A surface that mixes oily side chains with charged ones asks two things of a binder: it must cover the hydrophobic groups closely, and it must offer partners to the polar groups it takes away from water. This site on a DUF4286 domain-containing protein from Mycobacteriaceae posed both problems, with a helix bearing acidic and basic residues alongside strands and a loop rich in proline and methionine.

The target sequence was: MARGIIYLETRPVSPDRVDEYHKWYNDIHLAEICSVDGIVSARRFAPTDGEGPFIAIYELECDDLDAVVDRLGELGRSGKMSSLELLDMQTPPIPKVYREIGSYQK

The starting binder, a nanobody, was: QVQLVESGGGMVQPGGSLRLSCAASGFFFPLSVMSWVRRAPGKGPEWVSTIGLTNDNTNYADSVKGRFTISRDNAKNTLYLQMNSLKPEDTALYYCAAEDNLRDKDHWGQGTQVTVSS

In silico complex, binder last:
Amino acid sequence: MARGIIYLETRPVSPDRVDEYHKWYNDIHLAEICSVDGIVSARRFAPTDGEGPFIAIYELECDDLDAVVDRLGELGRSGKMSSLELLDMQTPPIPKVYREIGSYQK
Amino acid sequence: QVQLVESGGGMVQPGGSLRLSCAASGFFFPLSVMSWVRRAPGKGPEWVSTIGLTNDNTNYADSVKGRFTISRDNAKNTLYLQMNSLKPEDTALYYCAAEDNLRDKDHWGQGTQVTVSS
């Protein structure tokens, strides 16, 4: 069992749609991404001062992290994912996969 | 499995038009920068056009500006190239290419042939 994350930063498409963007992300988009086998949970973060970009972290648990990435790539083609129209695509989101290399729990 | 499958090539007379399509699968198309690249007989690859994540973010080689239009349909995972006012020098094998940031790799199709002749 390998563990890792997908990390990306996103921004709302425009200042007047920020509330729509957060609601869609939290209520719809996170669940769509987490429907992929091997993506077990997601969290979103804002900077403490409230200005973006906003971080999404997806927790991965799978024997093969590359297989999770393949399944995620196929999700976009399935027709089951909602529109990404609320994301700022002029500052394109750039997702990256990280493997866990250490941990600590108090 | 990543696949990029080009179609829409063919023979056309000078001044004619063609629309190329590229069907994408196996990577997250909506977050991938897409390009068209062509290879003419006896020449190396030549960049034609690049599109960012939306249809408002396009760039073209000088040789095709004003004649070619790149576009994408993210709901259908499809890239397009509308080619107008075609010239014999546009004769080439046209390839679809994708930048896949999740895998830190570029993906390429096998190409579709465009032949412009009298």
């Amino acid at each position: 069992m390998a563990r890792g994350i997908i990390y990306l930063e996103t921004r709302p498409v425009s200042p007047d749609r920020v509330d729509e963007y957060h609601k869609w992300y939290n209520d719809i988009h996170l669940a769509e991404i987490c429907s992929v086998d091997g993506i077990v949970s997601a969290r979103r973060f804002a900077p403490t001062d409230g200005e973006g970009p906003f971080i999404a972290i997806y927790e991965l648990e799978c024997d093969d992290l590359d297989a999770v990435v393949d399944r995620l790539g196929e999700l976009g083609r399935s027709g089951k994912m909602s529109s990404l129209e609320l994301l700022d695509m002029q500052t394109p989101p750039i997702p990256k996969v990280y493997r866990e290399i250490g941990s600590y729990q108090k | 499995q990543v696949q990029l499958v080009e179609s829409g090539g063919g023979m056309v007379q000078p001044g004619g038009s063609l629309r190329l399509s590229c069907a994408a699968s196996g990577f997250f198309f909506p977050l991938s920068v897409m390009s068209w690249v062509r290879r003419a007989p006896g020449k190396g690859p030549e960049w034609v056009s690049t599109i960012g994540l939306t249809n408002d973010n396009t760039n073209y080689a000088d040789s095709v500006k004003g004649r070619f239009t790149i576009s994408r349909d993210n709901a259908k995972n499809t890239l397009y190239l509308q080619m107008n006012s075609l010239k014999p020098e546009d004769t080439a094998l046209y390839y679809c290419a994708a930048e896949d940031n999740l895998r830190d790799k570029d993906h390429w199709g096998q190409g579709t042939q465009v032949t412009v002749s009298s």

Nothing was measured in a laboratory; every structure and outcome came from computational prediction. Residues are numbered sequentially along each chain, without an antibody numbering scheme.

In the starting model, the binder's CDR1 loop laid Phe28 against target Leu72 and Met81, and Leu31 against target Met89, Pro93 and Pro95. CDR2 met the target loop around Met89, while CDR3 reached from target Ile94 across to the helix at Val69. Each variant was built on the current lead, initially this starting design.

The substitution T54Y put a large aromatic side chain in CDR2, where Thr54 had rested against target Met89. The prediction was that the current lead would remain the better binder. Tyr54 could not be placed reliably, so the contacts gave no explanation, although the ring may have been too bulky for a space that suited threonine.

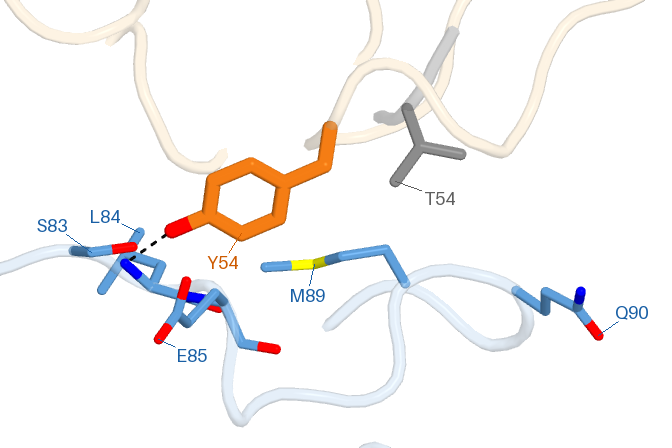
T54Y is shown near target Leu84, Met89 and Gln90, with the old side chain in gray, the new one in orange and target residues in blue. Dashes in these pictures mark polar contacts in a single prediction; the text follows the consensus of the predictions, so the two can differ.

L102I moved the branch point of a CDR3 side chain that touched target Val69, Pro95 and Val97. Versus the current lead, the variant was predicted to bind about equally well, and leucine was kept. The position of Ile102 was uncertain, but equal size and similar hydrophobicity may have sufficed in this setting.

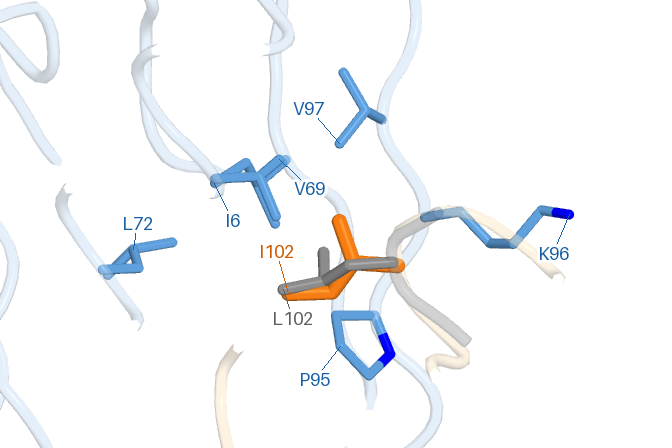
L102I is shown among target Val69, Pro95 and Val97.

N101S shortened the neighbouring CDR3 residue, whose asparagine had lain against target Ile94. Grafting it onto the current lead greatly improved the predicted grip, and the variant became the new lead. Ser101 formed a hydrogen bond to the backbone of target Pro95, while a backbone hydrogen bond from binder Ala24 to target Arg77 disappeared. The small hydroxyl side chain probably let CDR3 settle closer, since binder Leu102 now also reached target Ile6 and Lys96, and binder Arg103 reached target Asp66.

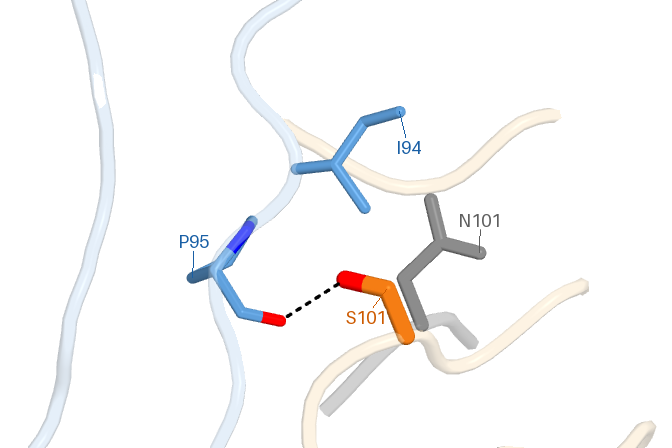
N101S is shown beside target Ile94 and Pro95.

With Ser101 carried forward, L102W introduced the largest aromatic side chain where leucine sat among target Ile6, Val69, Pro95, Lys96 and Val97. With tryptophan in place, the target was predicted to be engaged far worse than by the current lead. No dependable placement emerged for Trp102, whose rigid indole was plausibly too large for this pocket.

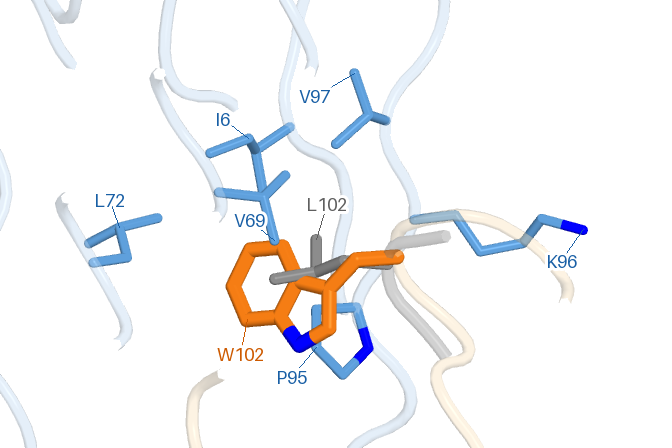
L102W is shown among target Ile6, Val69, Pro95 and Val97.

D104N removed the negative charge from a CDR3 aspartate that only grazed target Lys96. Predicted binding strength was lower than for the current lead. Asn104 made no lasting contact, binder Leu102 lost target Ile6 and Val97, and binder Gln1 lost its backbone hydrogen bond to target Asp70. Charges attract even without close contact, so the aspartate may have helped hold CDR3 in position.

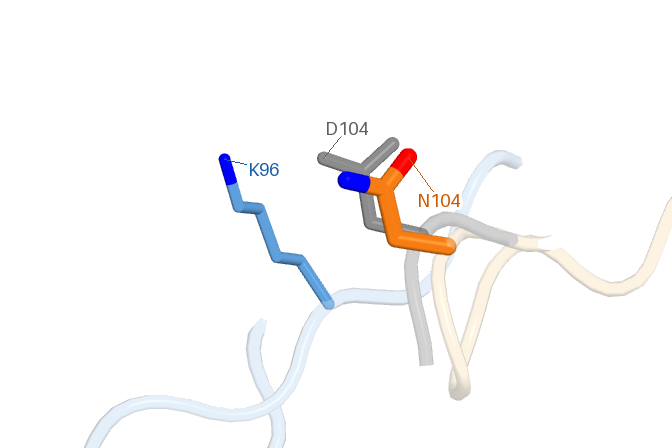
D104N is shown beside target Lys96.

R103N replaced the CDR3 arginine that lay against target Asp66 and Val69 and formed salt bridges with Asp66 and Asp70. This substitution was predicted to weaken binding greatly relative to the current lead. Asn103 had no well-defined position. A short, neutral amide presumably could supply neither the reach nor the charge that suited this acidic stretch of helix.

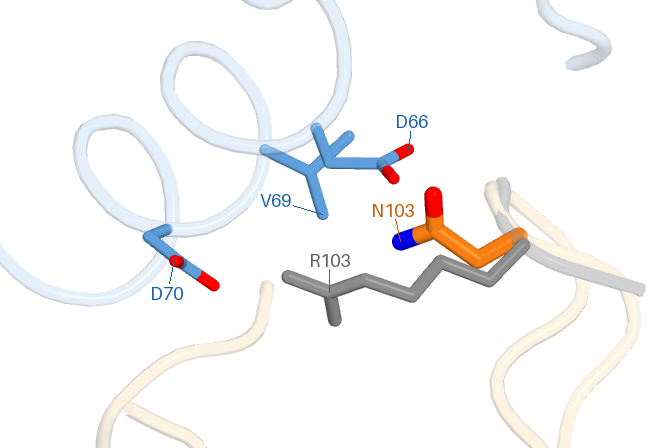
R103N is shown with target Asp66, Val69 and Asp70.

L102Y exchanged the binder's leucine, seated between target Val69 and the segment from Pro95 to Val97, for a phenol ring. The current lead was expected to remain the better binder by a wide margin. Tyr102 touched target Ile6, Val69, Pro95 and Val97, gaining Leu72 but losing Lys96. Reaching hydrophobic neighbours does not guarantee a good fit, and the flat ring may have been the wrong shape.

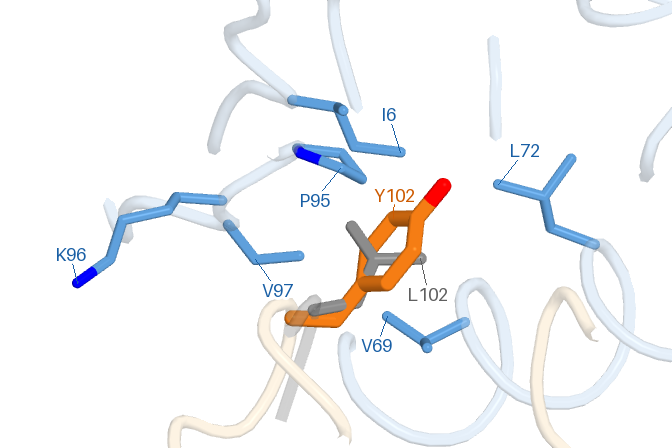
L102Y is shown among target Ile6, Val69, Leu72 and Pro95.

In CDR2, L53M put a longer, unbranched side chain where leucine leaned on target Met89 and Pro92. Versus the current lead, the variant was predicted to bind far worse. Met53 touched the same residues, so the contacts did not explain the loss. One possibility is that the more flexible methionine cost more to hold still and gained nothing in return.

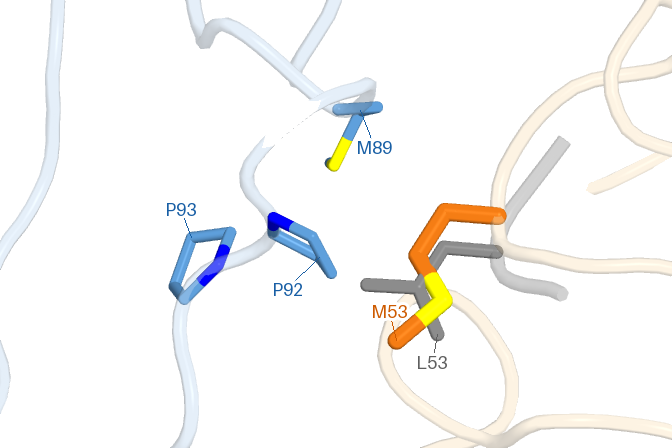
L53M is shown beside target Met89, Pro92 and Pro93.

L102F placed a ring without a hydroxyl where the CDR3 leucine met target Ile6, Val69 and Pro95 through Val97. Adding it to the current lead sharply loosened the modelled grip. Phe102 reached the same neighbours as tyrosine had, and binder Ser101 lost its hydrogen bond to target Pro95. This suggested that the ring itself was the difficulty, whether or not it carried a polar group.

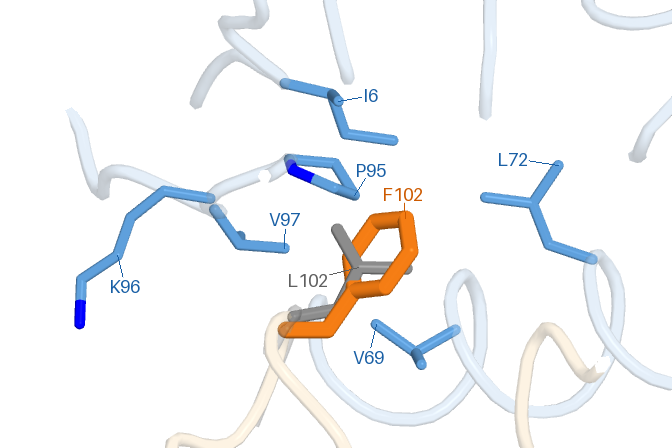
L102F is shown among target Ile6, Val69, Leu72 and Pro95.

L102I was then made with Ser101 present, in a design whose Leu102 touched target Ile6 and Lys96 as well as Val69, Pro95 and Val97. The target was predicted to be engaged far worse than by the current lead. Ile102 kept only Val69 and Pro95, and binder Ser101 lost its hydrogen bond. Branching next to the backbone may have disturbed the more closely seated loop. A substitution that looked neutral in one design thus looked costly in another.

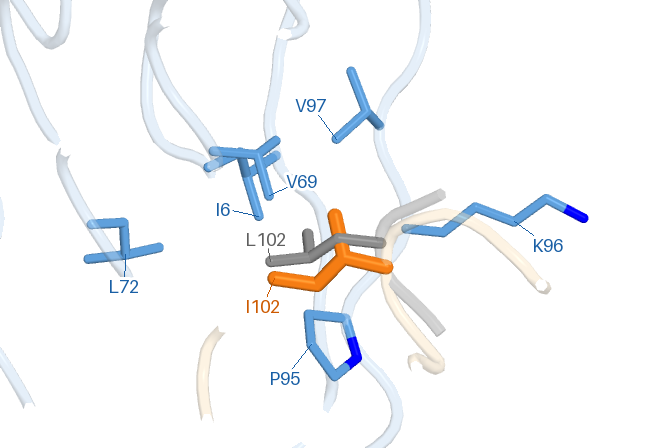
L102I is shown with target Ile6, Val69, Pro95, Lys96 and Val97.

L102E brought a negative charge to the CDR3 position where leucine contacted target Lys96 and the nonpolar Ile6, Val69, Pro95 and Val97. Computed binding strength was far lower than for the current lead. Glu102 could not be located with confidence. Stripping water from a carboxylate in such oily surroundings probably cost more than the nearby lysine could repay.

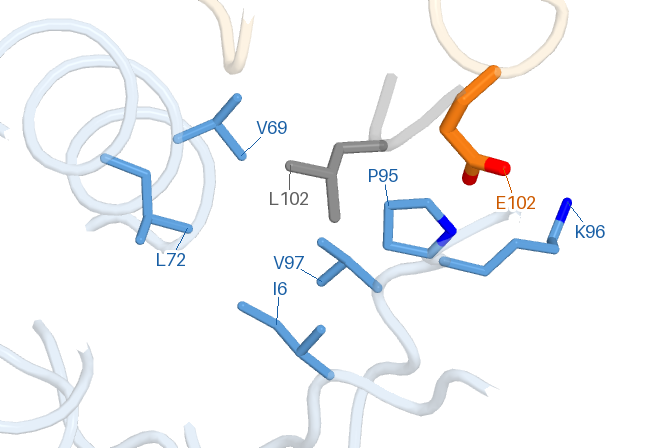
L102E, laid onto the earlier design's pose, is shown among target Val69, Pro95, Lys96 and Val97.

F28Y added a hydroxyl to the CDR1 ring that rested on target Leu72, Gly76 and Met81. The calculation predicted much weaker binding than for the current lead. Tyr28 retained only Leu72, and both the backbone hydrogen bond from binder Gln1 to target Asp70 and the salt bridge from binder Arg103 to target Asp66 were lost. The polar tip may have pushed the ring off its hydrophobic patch and shifted the binder along the helix.

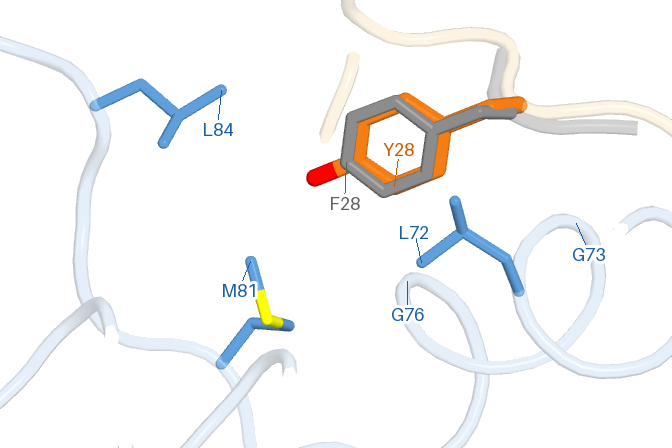
F28Y is shown near target Leu72, Gly76, Met81 and Leu84.

G26R gave a long, positive side chain to a CDR1 glycine that only brushed target Val69, Asp70 and Glu74. The variant was predicted to outperform the current lead, and it took over that role. Arg26 lay against target Asp70 and Glu74 and made a backbone hydrogen bond to Glu74, while binder Gln1 gave up its bond to Asp70. The added packing likely helped, as may positive charge near these acids, although no salt bridge was seen for Arg26.

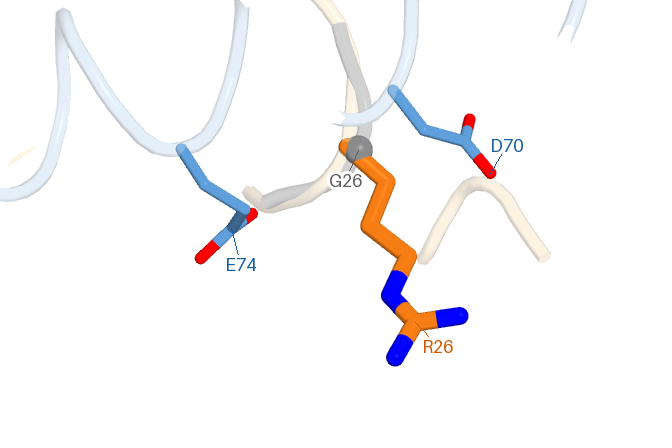
G26R is shown beside target Asp70 and Glu74.

On the lead now carrying G26R+N101S, F27Y added a hydroxyl to a CDR1 phenylalanine that made only glancing contact with target Gly73. Versus the current lead, predicted binding was far worse. The placement of Tyr27 was unreliable, and so faint an original contact could not explain the result. Phe27 may instead have supported the shape of CDR1.

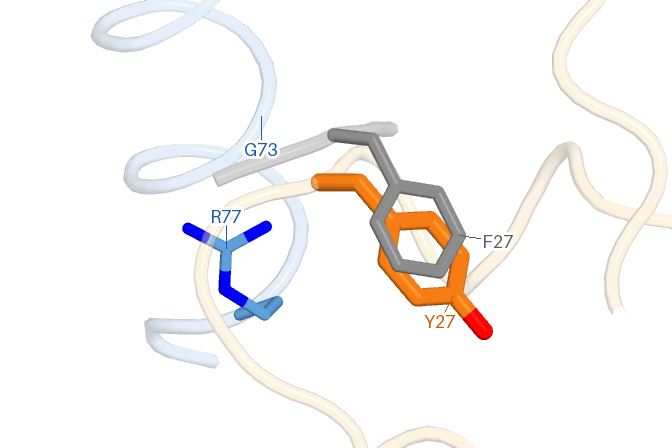
F27Y is shown near target Gly73 and Arg77.

S101K put a long, charged side chain in place of the CDR3 serine that hydrogen-bonded to the backbone of target Pro95. Grafted onto the current lead, it loosened the predicted grip. Lys101 touched Pro95 without that bond, binder Leu102 lost both target Ile6 and a backbone-to-backbone hydrogen bond with Pro95, and binder Asp56 lost a hydrogen bond to target Gln90. Like the original asparagine, lysine seemed less able than serine to fasten CDR3 to the target backbone.

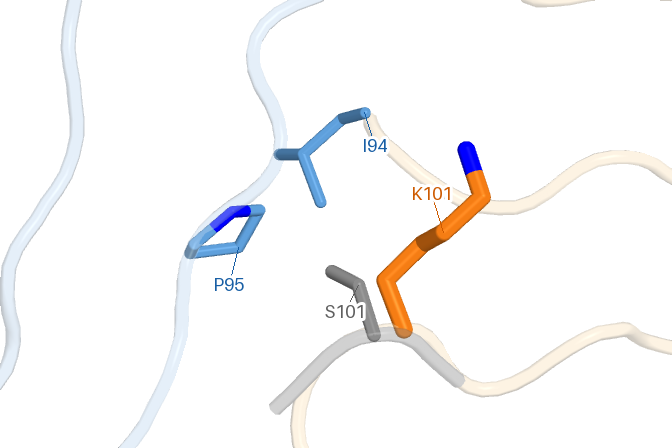
S101K is shown beside target Ile94 and Pro95.

L102V shortened the CDR3 leucine that contacted target Ile6, Val69 and Pro95 through Val97 and shared a backbone hydrogen bond with Pro95. With valine in place, modelled engagement was far worse than for the current lead. Val102 had no clear placement. It branches next to the backbone, as isoleucine does, and was probably also too short to fill the pocket.

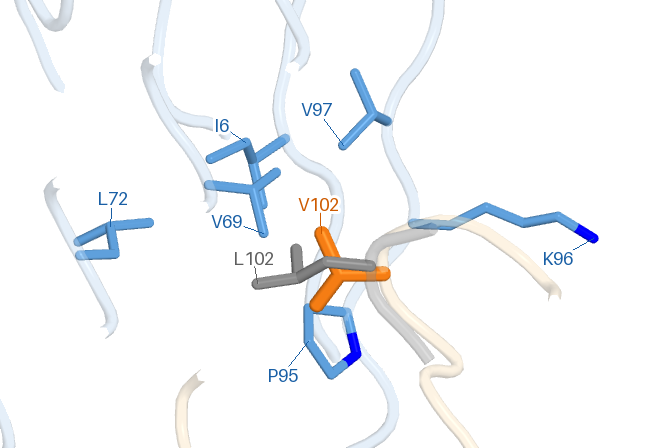
L102V is shown among target Ile6, Val69, Pro95 and Val97.

L102Y was also made with Arg26 present, replacing the leucine that sat between target Val69 and Val97 and bonded through its backbone to Pro95. Expected binding strength was far lower than for the current lead. This time Tyr102 could not be positioned reliably. The change in CDR1 had apparently done nothing to make room for a ring.

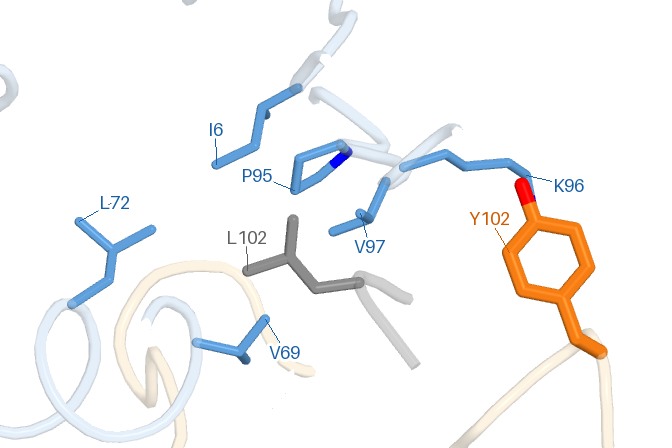
L102Y, laid onto the earlier design's pose, is shown among target Val69, Leu72, Pro95 and Val97.

L102M offered an unbranched, sulfur-containing side chain where the binder's leucine touched target Ile6, Val69, Pro95, Lys96 and Val97. It was predicted to strengthen binding over the current lead and was kept. Met102 held on to Val69, Pro95, Val97 and the backbone hydrogen bond with Pro95, exchanging Ile6 and Lys96 for target Leu72. Tyrosine and phenylalanine had also reached Leu72, so that contact alone could not explain the gain. More likely, methionine could bend to fit the pocket without disturbing the loop.

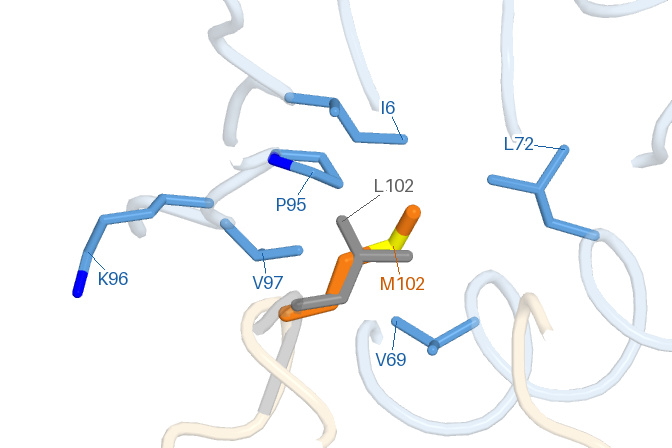
L102M is shown among target Val69, Leu72, Pro95 and Val97.

The best design overall carried G26R+N101S+L102M. It was predicted to bind far better than the starting nanobody, and its interface was modelled with confidence.

Its sequence was: QVQLVESGGGMVQPGGSLRLSCAASRFFFPLSVMSWVRRAPGKGPEWVSTIGLTNDNTNYADSVKGRFTISRDNAKNTLYLQMNSLKPEDTALYYCAAEDSMRDKDHWGQGTQVTVSS

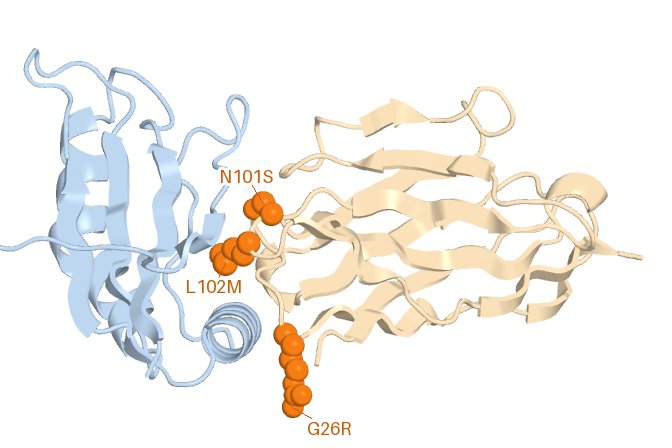
The whole final complex is shown with the target in pale blue, the binder in pale orange and the side chains that differ from the start as orange spheres.

Taken together, the predictions favored a CDR3 fastened to the backbone of target Pro95, with a small hydrogen-bonding serine at binder position 101. Position 102 called for a flexible, medium-sized hydrophobic side chain, methionine first and leucine second, between target Val69, Pro95 and Val97. Around this core they favored complementary charges: binder Arg103 against target Asp66 and Asp70, binder Arg26 beside target Asp70 and Glu74, and binder Asp104, which formed a salt bridge with target Lys96 in the final model.

The remaining hydrophobic surface was best covered by residues already present. Binder Phe28 lay on target Leu72, Met81 and Leu84, while binder Leu53, Thr54 and the untested Leu31 gathered around target Met89. The predictions argued against rings, negative charge or, once Ser101 was present, branching next to the backbone at binder position 102. They also disfavored lysine at 101, loss of charge at 103 or 104, methionine at 53, and tyrosine at 27, 28 or 54.